# Side-chain swaps in a minibinder for dynein light chain Tctex-type 1

The site on dynein light chain Tctex-type 1 poses a twofold chemical problem. Its exposed strand edges need backbone hydrogen-bond partners, while the sheet and helix beside them present a mixture of greasy, polar and charged side chains. A binder has to accommodate both at once.

Target sequence: MTGMEEYHNGNEGSFNSEEADNIVKECIENVVGGDDYSQSQVNKWTASIVERCLTQLVKQGKPYKYIVTCAVMQKTGAGLHTANSCYWDTAMDGSCTVRWENRTMYCVVSVFAVAIA

Starting minibinder, 71 residues: QKKKKKKKIEIEYHFDNDDHDDDDDDDDGPYLPIQILILDGGKLRRFRFLFKAKSGTIRIRIELEQEEEEQ

Folding the sequences together gives this model.
């Protein structure tokens, strides 16, 4: 069982990307579940994912400004790649990007946590 | 020197679809909806983008300041 990590990281004022990654993965799964891509639902999925992610992140009670992004794309034989670049406080700010996919679609969620100074 | 800092975030999406005009207009071909939520000091902003997922690159730039300039 690999679910038990060394979590005595404490609150040293840095962004915990592992927690964010787990939150995001769970949010995506809860919204799209086992569904196949649907053009009529994709806008609702995208909205629900960012809303759920933000809600769960805020519950952590840490003093961050948050940016949550979600993109959903139908698989058509091509790929979707993402890259982020940030000009910010590398000690206090952080990000997490989750790439999720099933047989019919890609879902990419990025979280940016910008420390309140 | 105590100046406000601007923090900048750029998100890049790259699509490598092979497309040559088989995908004509009226069809709601492959679109890329992107939503962004920004929470800053209790203020929530939402941005919605809808791009056609042809080959290419989309860049979204976000700037944050210590104080919001406008609501």
């Amino acid at each position: 069982m690999t679910g038990m990590e060394e979590y005595h990281n404490g609150n040293e004022g840095s962004f915990n990307s592992e927690e964010a990654d787990n939150i995001v993965k769970e949010c995506i799964e809860n919204v799209v579940g086992g569904d196949d891509y649907s053009q009529s639902q994709v806008n609702k999925w995208t909205a629900s994912i960012v809303e759920r992610c933000l809600t769960q992140l805020v519950k952590q009670g840490k003093p961050y400004k948050y940016i949550v992004t979600c993109a959903v794309m139908q698989k058509t034989g091509a790929g979707l790649h993402t890259a982020n670049s940030c000009y910010w406080d590398t000690a206090m700010d952080g990000s997490c990007t989750v790439r999720w996919e099933n047989r019919t679609m890609y879902c990419v969620v990025s979280v940016f946590a910008v420390a309140i100074a | 020197q105590k100046k406000k800092k601007k923090k900048k975030i750029e998100i890049e999406y790259h699509f490598d679809n092979d497309d040559h005009d088989d995908d004509d207009d009226d069809d709601d071909g492959p679109y890329l909806p992107i939503q962004i939520l920004i929470l800053d000091g209790g203020k929530l902003r939402r941005f919605r983008f809808l791009f056609k997922a042809k080959s290419g690159t989309i860049r979204i730039r976000i700037e944050l300041e210590q104080e919001e300039e406008e609501q």

All structures and binding changes here are computed predictions, not experimental observations. Each candidate is made from the running best, initially the starting design, and compared with it. Residues belong to the binder unless marked as the target's.

## F15L/D28A/I38R

Problem: What follows from F15L/D28A/I38R, which alters two strands and a loop?

Solution: Predicted binding is reduced. L15 still meets target M73 and L80, while A28 loses a glancing contact with target Q39. R38 puts a charge against hydrophobic target I67, a plausible cost, though no swap is isolated.

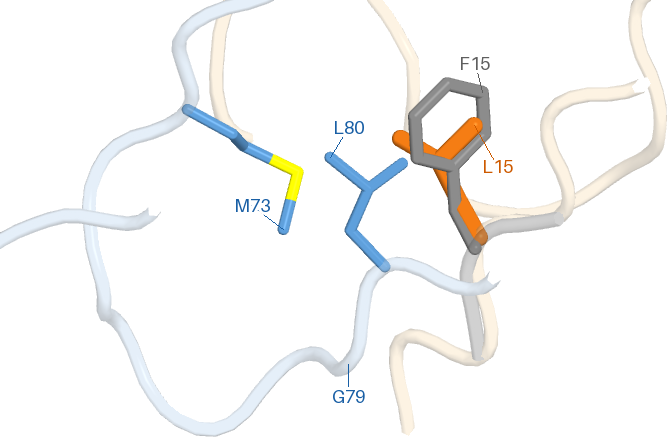
F15L beside target M73, G79 and L80, with the old side chain gray, the new one orange and target residues blue. The close-ups each come from a single predicted structure, whose polar contacts are dashed; only those that persist from model to model count as bonds in the text.

## I34F

Problem: How does an aromatic ring in strand 2, I34F, fare?

Solution: It reduces predicted binding. Either residue rests on target A71, which suggests that the ring adds bulk where isoleucine already fits.

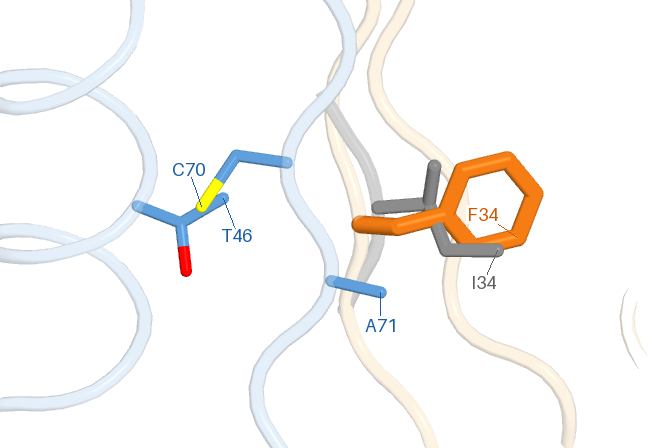
I34F with target T46, C70 and A71.

## E10I

Problem: Does removing a charge through E10I matter?

Solution: Predicted binding is essentially unchanged. Position 10 in strand 1 pairs with target S85 through its backbone, which isoleucine can do just as glutamate does.

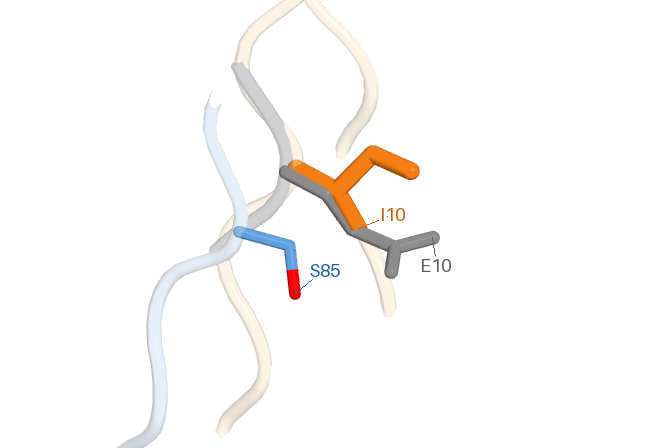
E10I next to target S85.

## I9G/Y31T/L64E

Problem: What is the effect of I9G/Y31T/L64E?

Solution: Predicted binding is greatly reduced. Glycine removes the side chain nestled among target C86, W88 and F112, and may also loosen strand 1. E64 gains a salt bridge to target K65 but leaves target V114, while position 31 stays peripheral. Lost hydrophobic burial is a likely cause, though its source is not isolated.

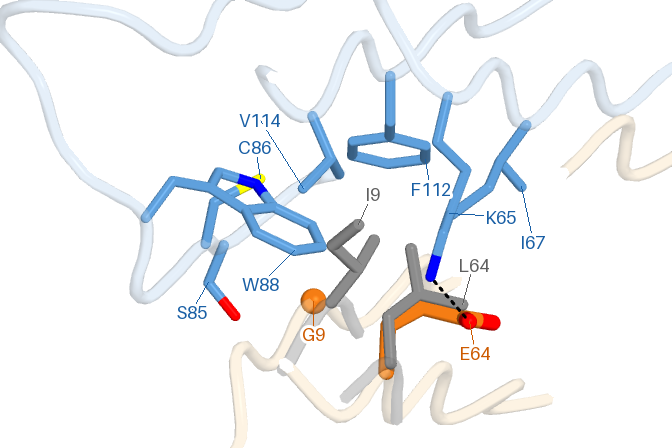
I9G and L64E among target K65, I67, C86, W88, F112 and V114.

## D28Q

Problem: What happens when D28Q neutralizes a loop residue?

Solution: Predicted binding stays about level. D28 only grazes target Q39 and glutamine finds no lasting partner, so little seems to be at stake.

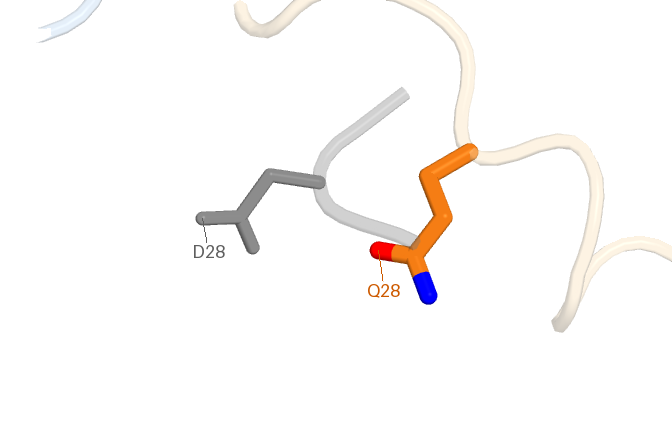
D28Q, with the old binder overlaid on the new pose and no target residue near enough to draw.

## L37Y

Problem: How does L37Y suit the target's helix?

Solution: Predicted binding is reduced. Tyrosine keeps leucine's contacts with target V50, E51 and L54, but binder R46 loses its salt bridge to target E51. The larger ring may displace that pair, although this need not explain the whole outcome.

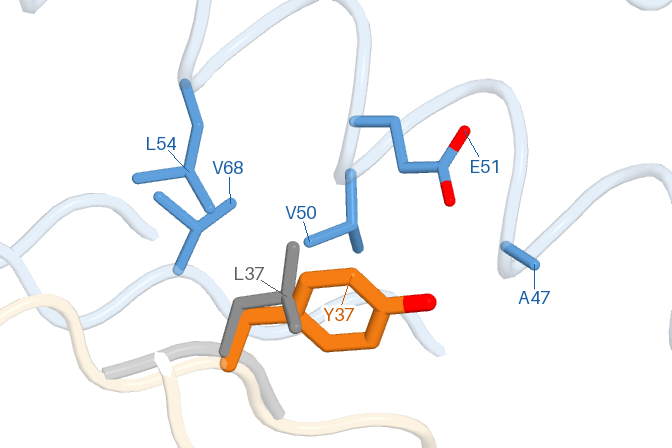
L37Y against target V50, E51 and L54.

## I36L

Problem: Does moving a methyl branch, as in I36L, register?

Solution: There is no appreciable change in predicted binding. Leucine still covers target T69 and also reaches target I67, so either aliphatic shape appears to serve.

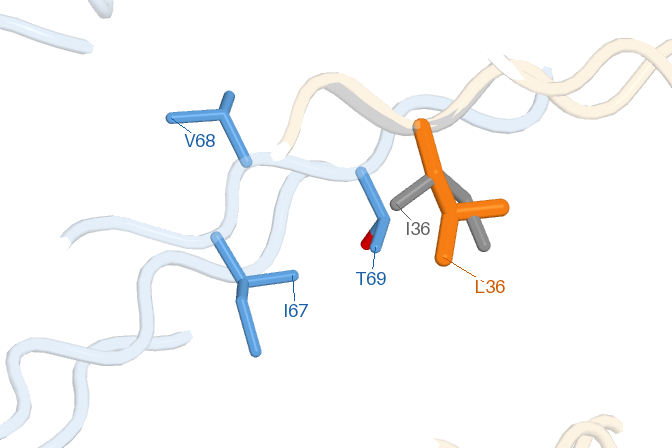
I36L with target I67, V68 and T69.

## E12H/Y31N/Q35W

Problem: What does E12H/Y31N/Q35W do to strands 1 and 2?

Solution: It leaves predicted binding about the same. H12 preserves the backbone bonds, N31 meets target Q39, and W35 adds a hydrogen bond to target N43. Meanwhile I34 loses contact with target A71, so gains and losses may cancel.

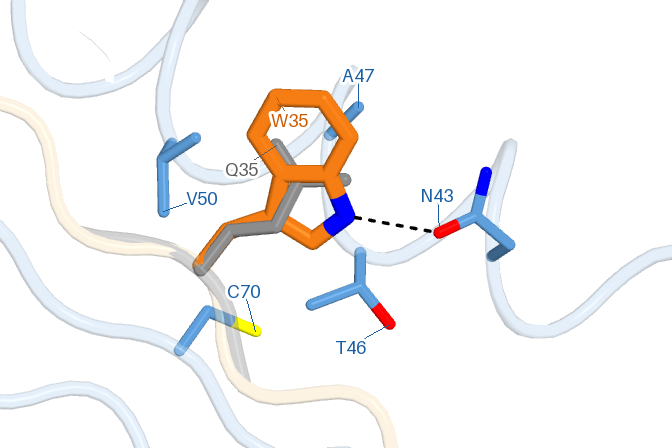
Q35W beside target N43, T46, A47 and V50.

## P33Y

Problem: How does P33Y, early in strand 2, turn out?

Solution: Predicted binding is improved, and this candidate becomes the running best. Tyrosine retains the contact with target V42 and the backbone pairing with target V72, and adds a hydrogen bond to target Q39. Elsewhere, Q35 bonds to target T46 and D16 to target H81. Tyrosine's reach may help, as may removing proline, which fits poorly in regular strands.

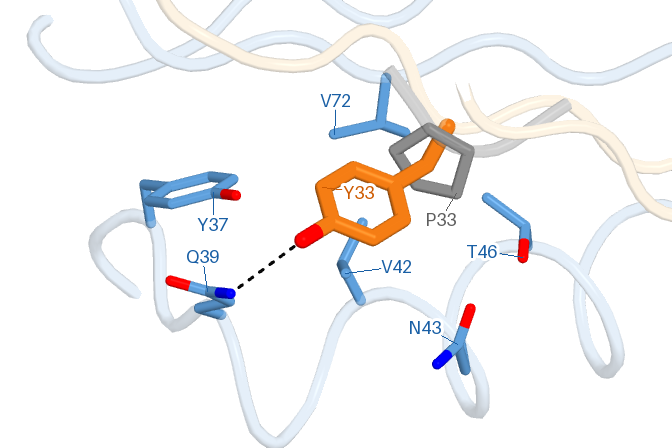
P33Y with target Q39, V42, T46 and V72.

## D16N/L32I/L39R

Problem: With Y33 carried forward, what comes of D16N/L32I/L39R?

Solution: Predicted binding holds steady. N16 gives up hydrogen bonds to target G79 and H81. Perhaps in compensation, I32 adds target A71 and M73, and the long R39 side chain extends from target L54 to V58.

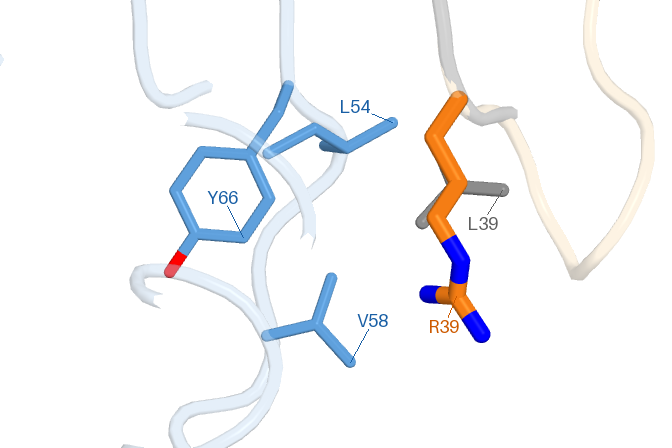
L39R near target L54, V58 and Y66.

## E10A/L37Y/I38V

Problem: Where does E10A/L37Y/I38V leave the design?

Solution: Predicted binding is about unchanged. A10 keeps its backbone bond to target S85, and V38 stays on target I67. The R46 salt bridge to target E51 disappears again, now without a net penalty. The contacts do not explain the difference from L37Y alone.

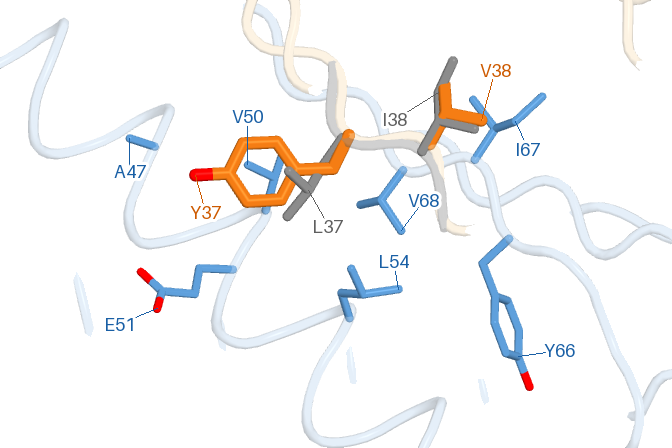
L37Y and I38V with target V50, E51, L54 and I67.

## Q35S

Problem: What does shortening a polar side chain with Q35S do?

Solution: Predicted binding hardly moves. Serine still hydrogen-bonds to target T46 and also engages the backbone of target A47. Y33 loses its bond to target Q39, suggesting that this bond is not the sole benefit of tyrosine.

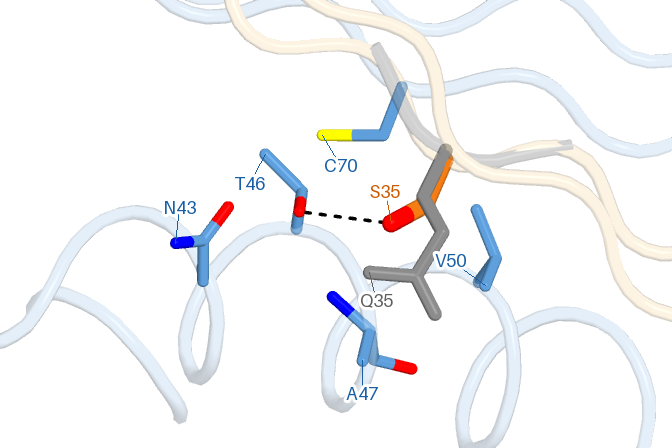
Q35S beside target T46, A47 and V50.

## K4I/I9W/I34F

Problem: How does the interface respond to K4I/I9W/I34F?

Solution: Predicted binding is reduced. Position 4 has no stable target contact either way. W9 spreads to target I67 and V114, and F34 to target T69, but L64 loses target K65 and V114. Crowding is plausible, yet I34F was unfavorable alone, so tryptophan's share is uncertain.

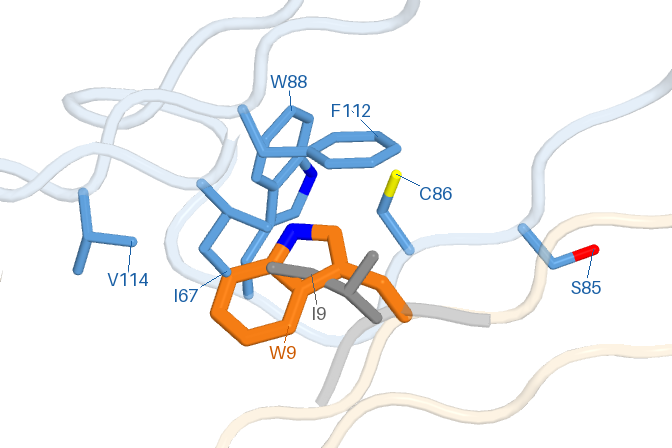
I9W among target I67, C86, W88, F112 and V114.

## Y33I/R46K/I62K

Problem: What results from Y33I/R46K/I62K, spread over three strands?

Solution: The combination reduces predicted binding. I33 keeps target V42 but has no hydroxyl to offer target Q39. K46 preserves the salt bridge to target E51, while K62 largely withdraws from target I67. Both polar and hydrophobic losses could contribute.

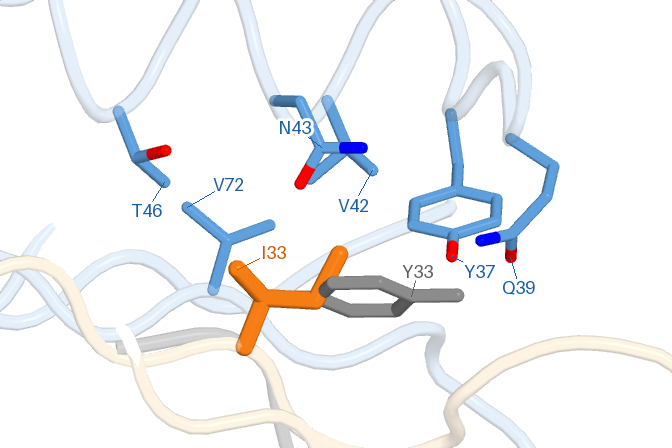
Y33I with target Q39, V42 and V72.

## I11F/D16P/L39A

Problem: How does I11F/D16P/L39A compare with the running best?

Solution: Its predicted binding is reduced. Proline, which has no backbone NH, loses the hydrogen bonds that D16 makes to target G79 and H81. F11 still lies against target T69 and F112, and A39 against target L54, but their altered sizes may fit less well.

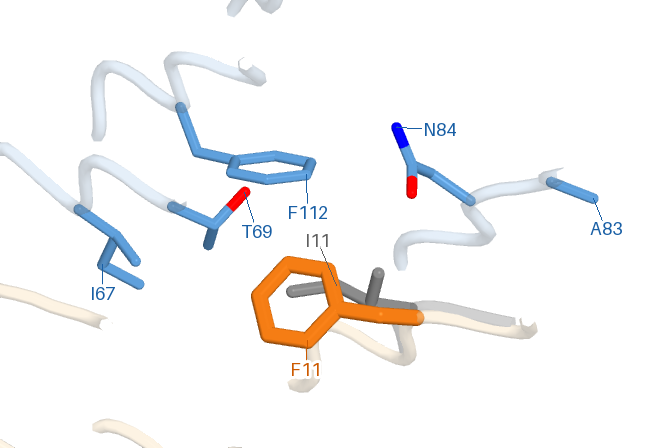
I11F near target I67, T69 and F112.

## P30V

Problem: Does replacing another proline, through P30V, make a difference?

Solution: Predicted binding is effectively unchanged. Valine, similarly small and nonpolar, covers the same target M73 and T76. D16 loses its bond to target H81 at no evident cost.

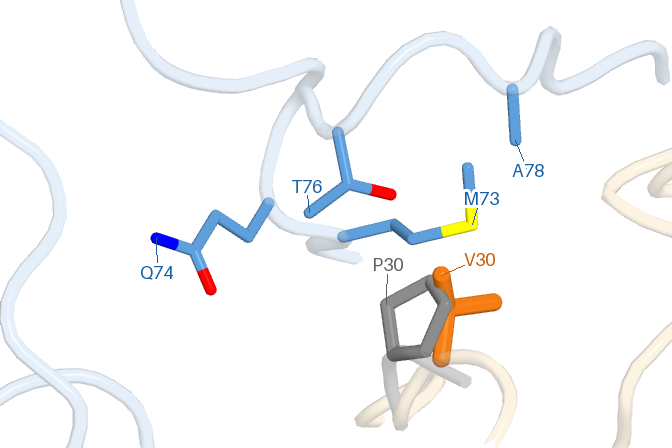
P30V beside target M73, Q74, T76 and A78.

## F15I/P30V/L64I

Problem: What do the three beta-branched residues of F15I/P30V/L64I bring?

Solution: Predicted binding is improved, and all three swaps enter the running best. The contacts do not show why: I15 keeps target M73 but loses target L80, I64 retains only target I67, and V30 keeps proline's partners. Beta-branched residues favor strands and may stabilize the bound shape. P30V was neutral alone, and no single swap can be credited.

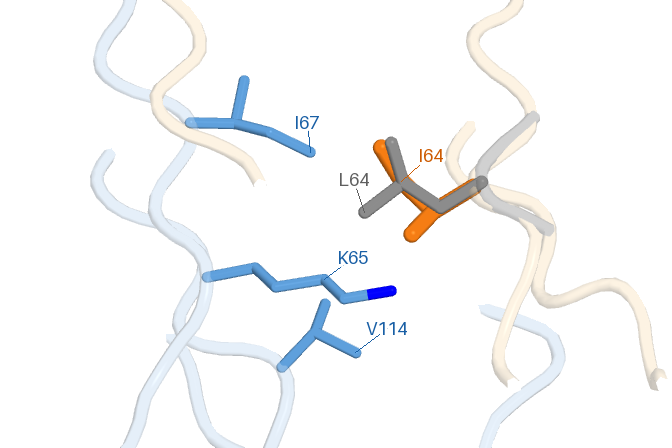
L64I with target K65, I67 and V114.

## H14E/D16N/Q35S

Problem: On this background, what is the effect of H14E/D16N/Q35S?

Solution: Predicted binding remains much the same. E14 keeps its backbone bond to target H81 but no longer leans against it, while N16 gains contact and a hydrogen bond there. S35 again bonds to target T46 and A47. These polar arrangements appear roughly equivalent.

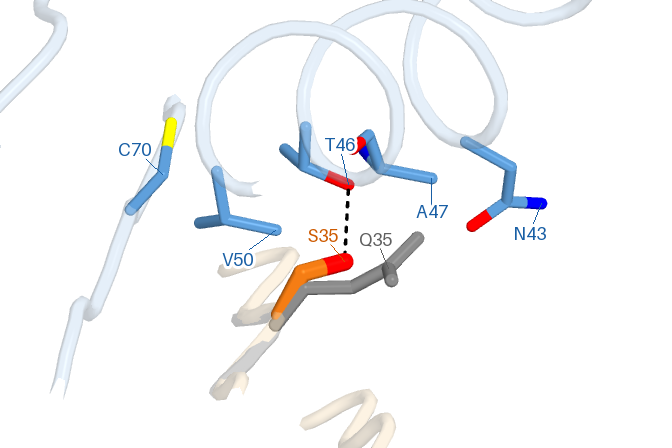
Q35S among target N43, T46, A47, V50 and C70.

## What the target wants

The best design overall carries F15I/P30V/P33Y/L64I, and its predicted binding is greatly improved over the start, with a confidently modelled interface.

Final sequence: QKKKKKKKIEIEYHIDNDDHDDDDDDDDGVYLYIQILILDGGKLRRFRFLFKAKSGTIRIRIEIEQEEEEQ

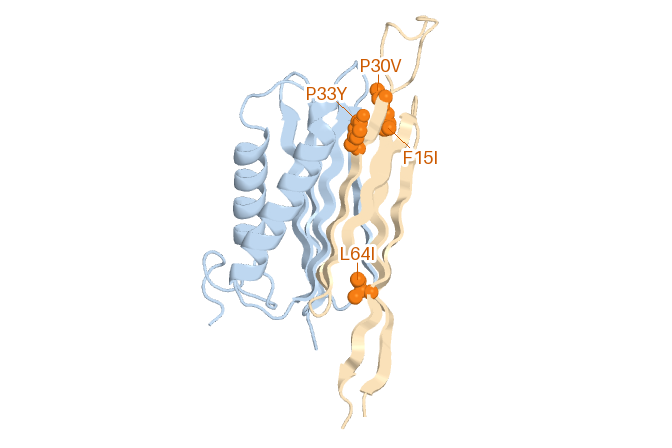
The final complex, with the target pale blue, the binder pale orange and side chains that differ from the start as orange spheres.

The predictions favor two strands that pair with the target's backbone: binder positions 8 to 16 along target Y87 to G79, and positions 33 to 39 along target V72 to Y66. Medium-sized aliphatic side chains suit the sheet face, with I9 and I11 near target F112, I34 on target A71, I36 on target T69, and I38, I62 and I64 around target I67. Beside the helix, the predictions favor tyrosine at 33 and leucine at 37. They also favor beta-branched residues at 15, 30 and 64 as a group, while positions 10, 28 and 35 tolerate change.

The main thing to avoid is stripping the side chain from position 9 while charging position 64. Phenylalanine at 34 is also disfavored, as is tyrosine at 37 in at least one setting. Positive charges at 38 or 62 and proline at 16 are suspect, though the predictions against them come only from combined swaps.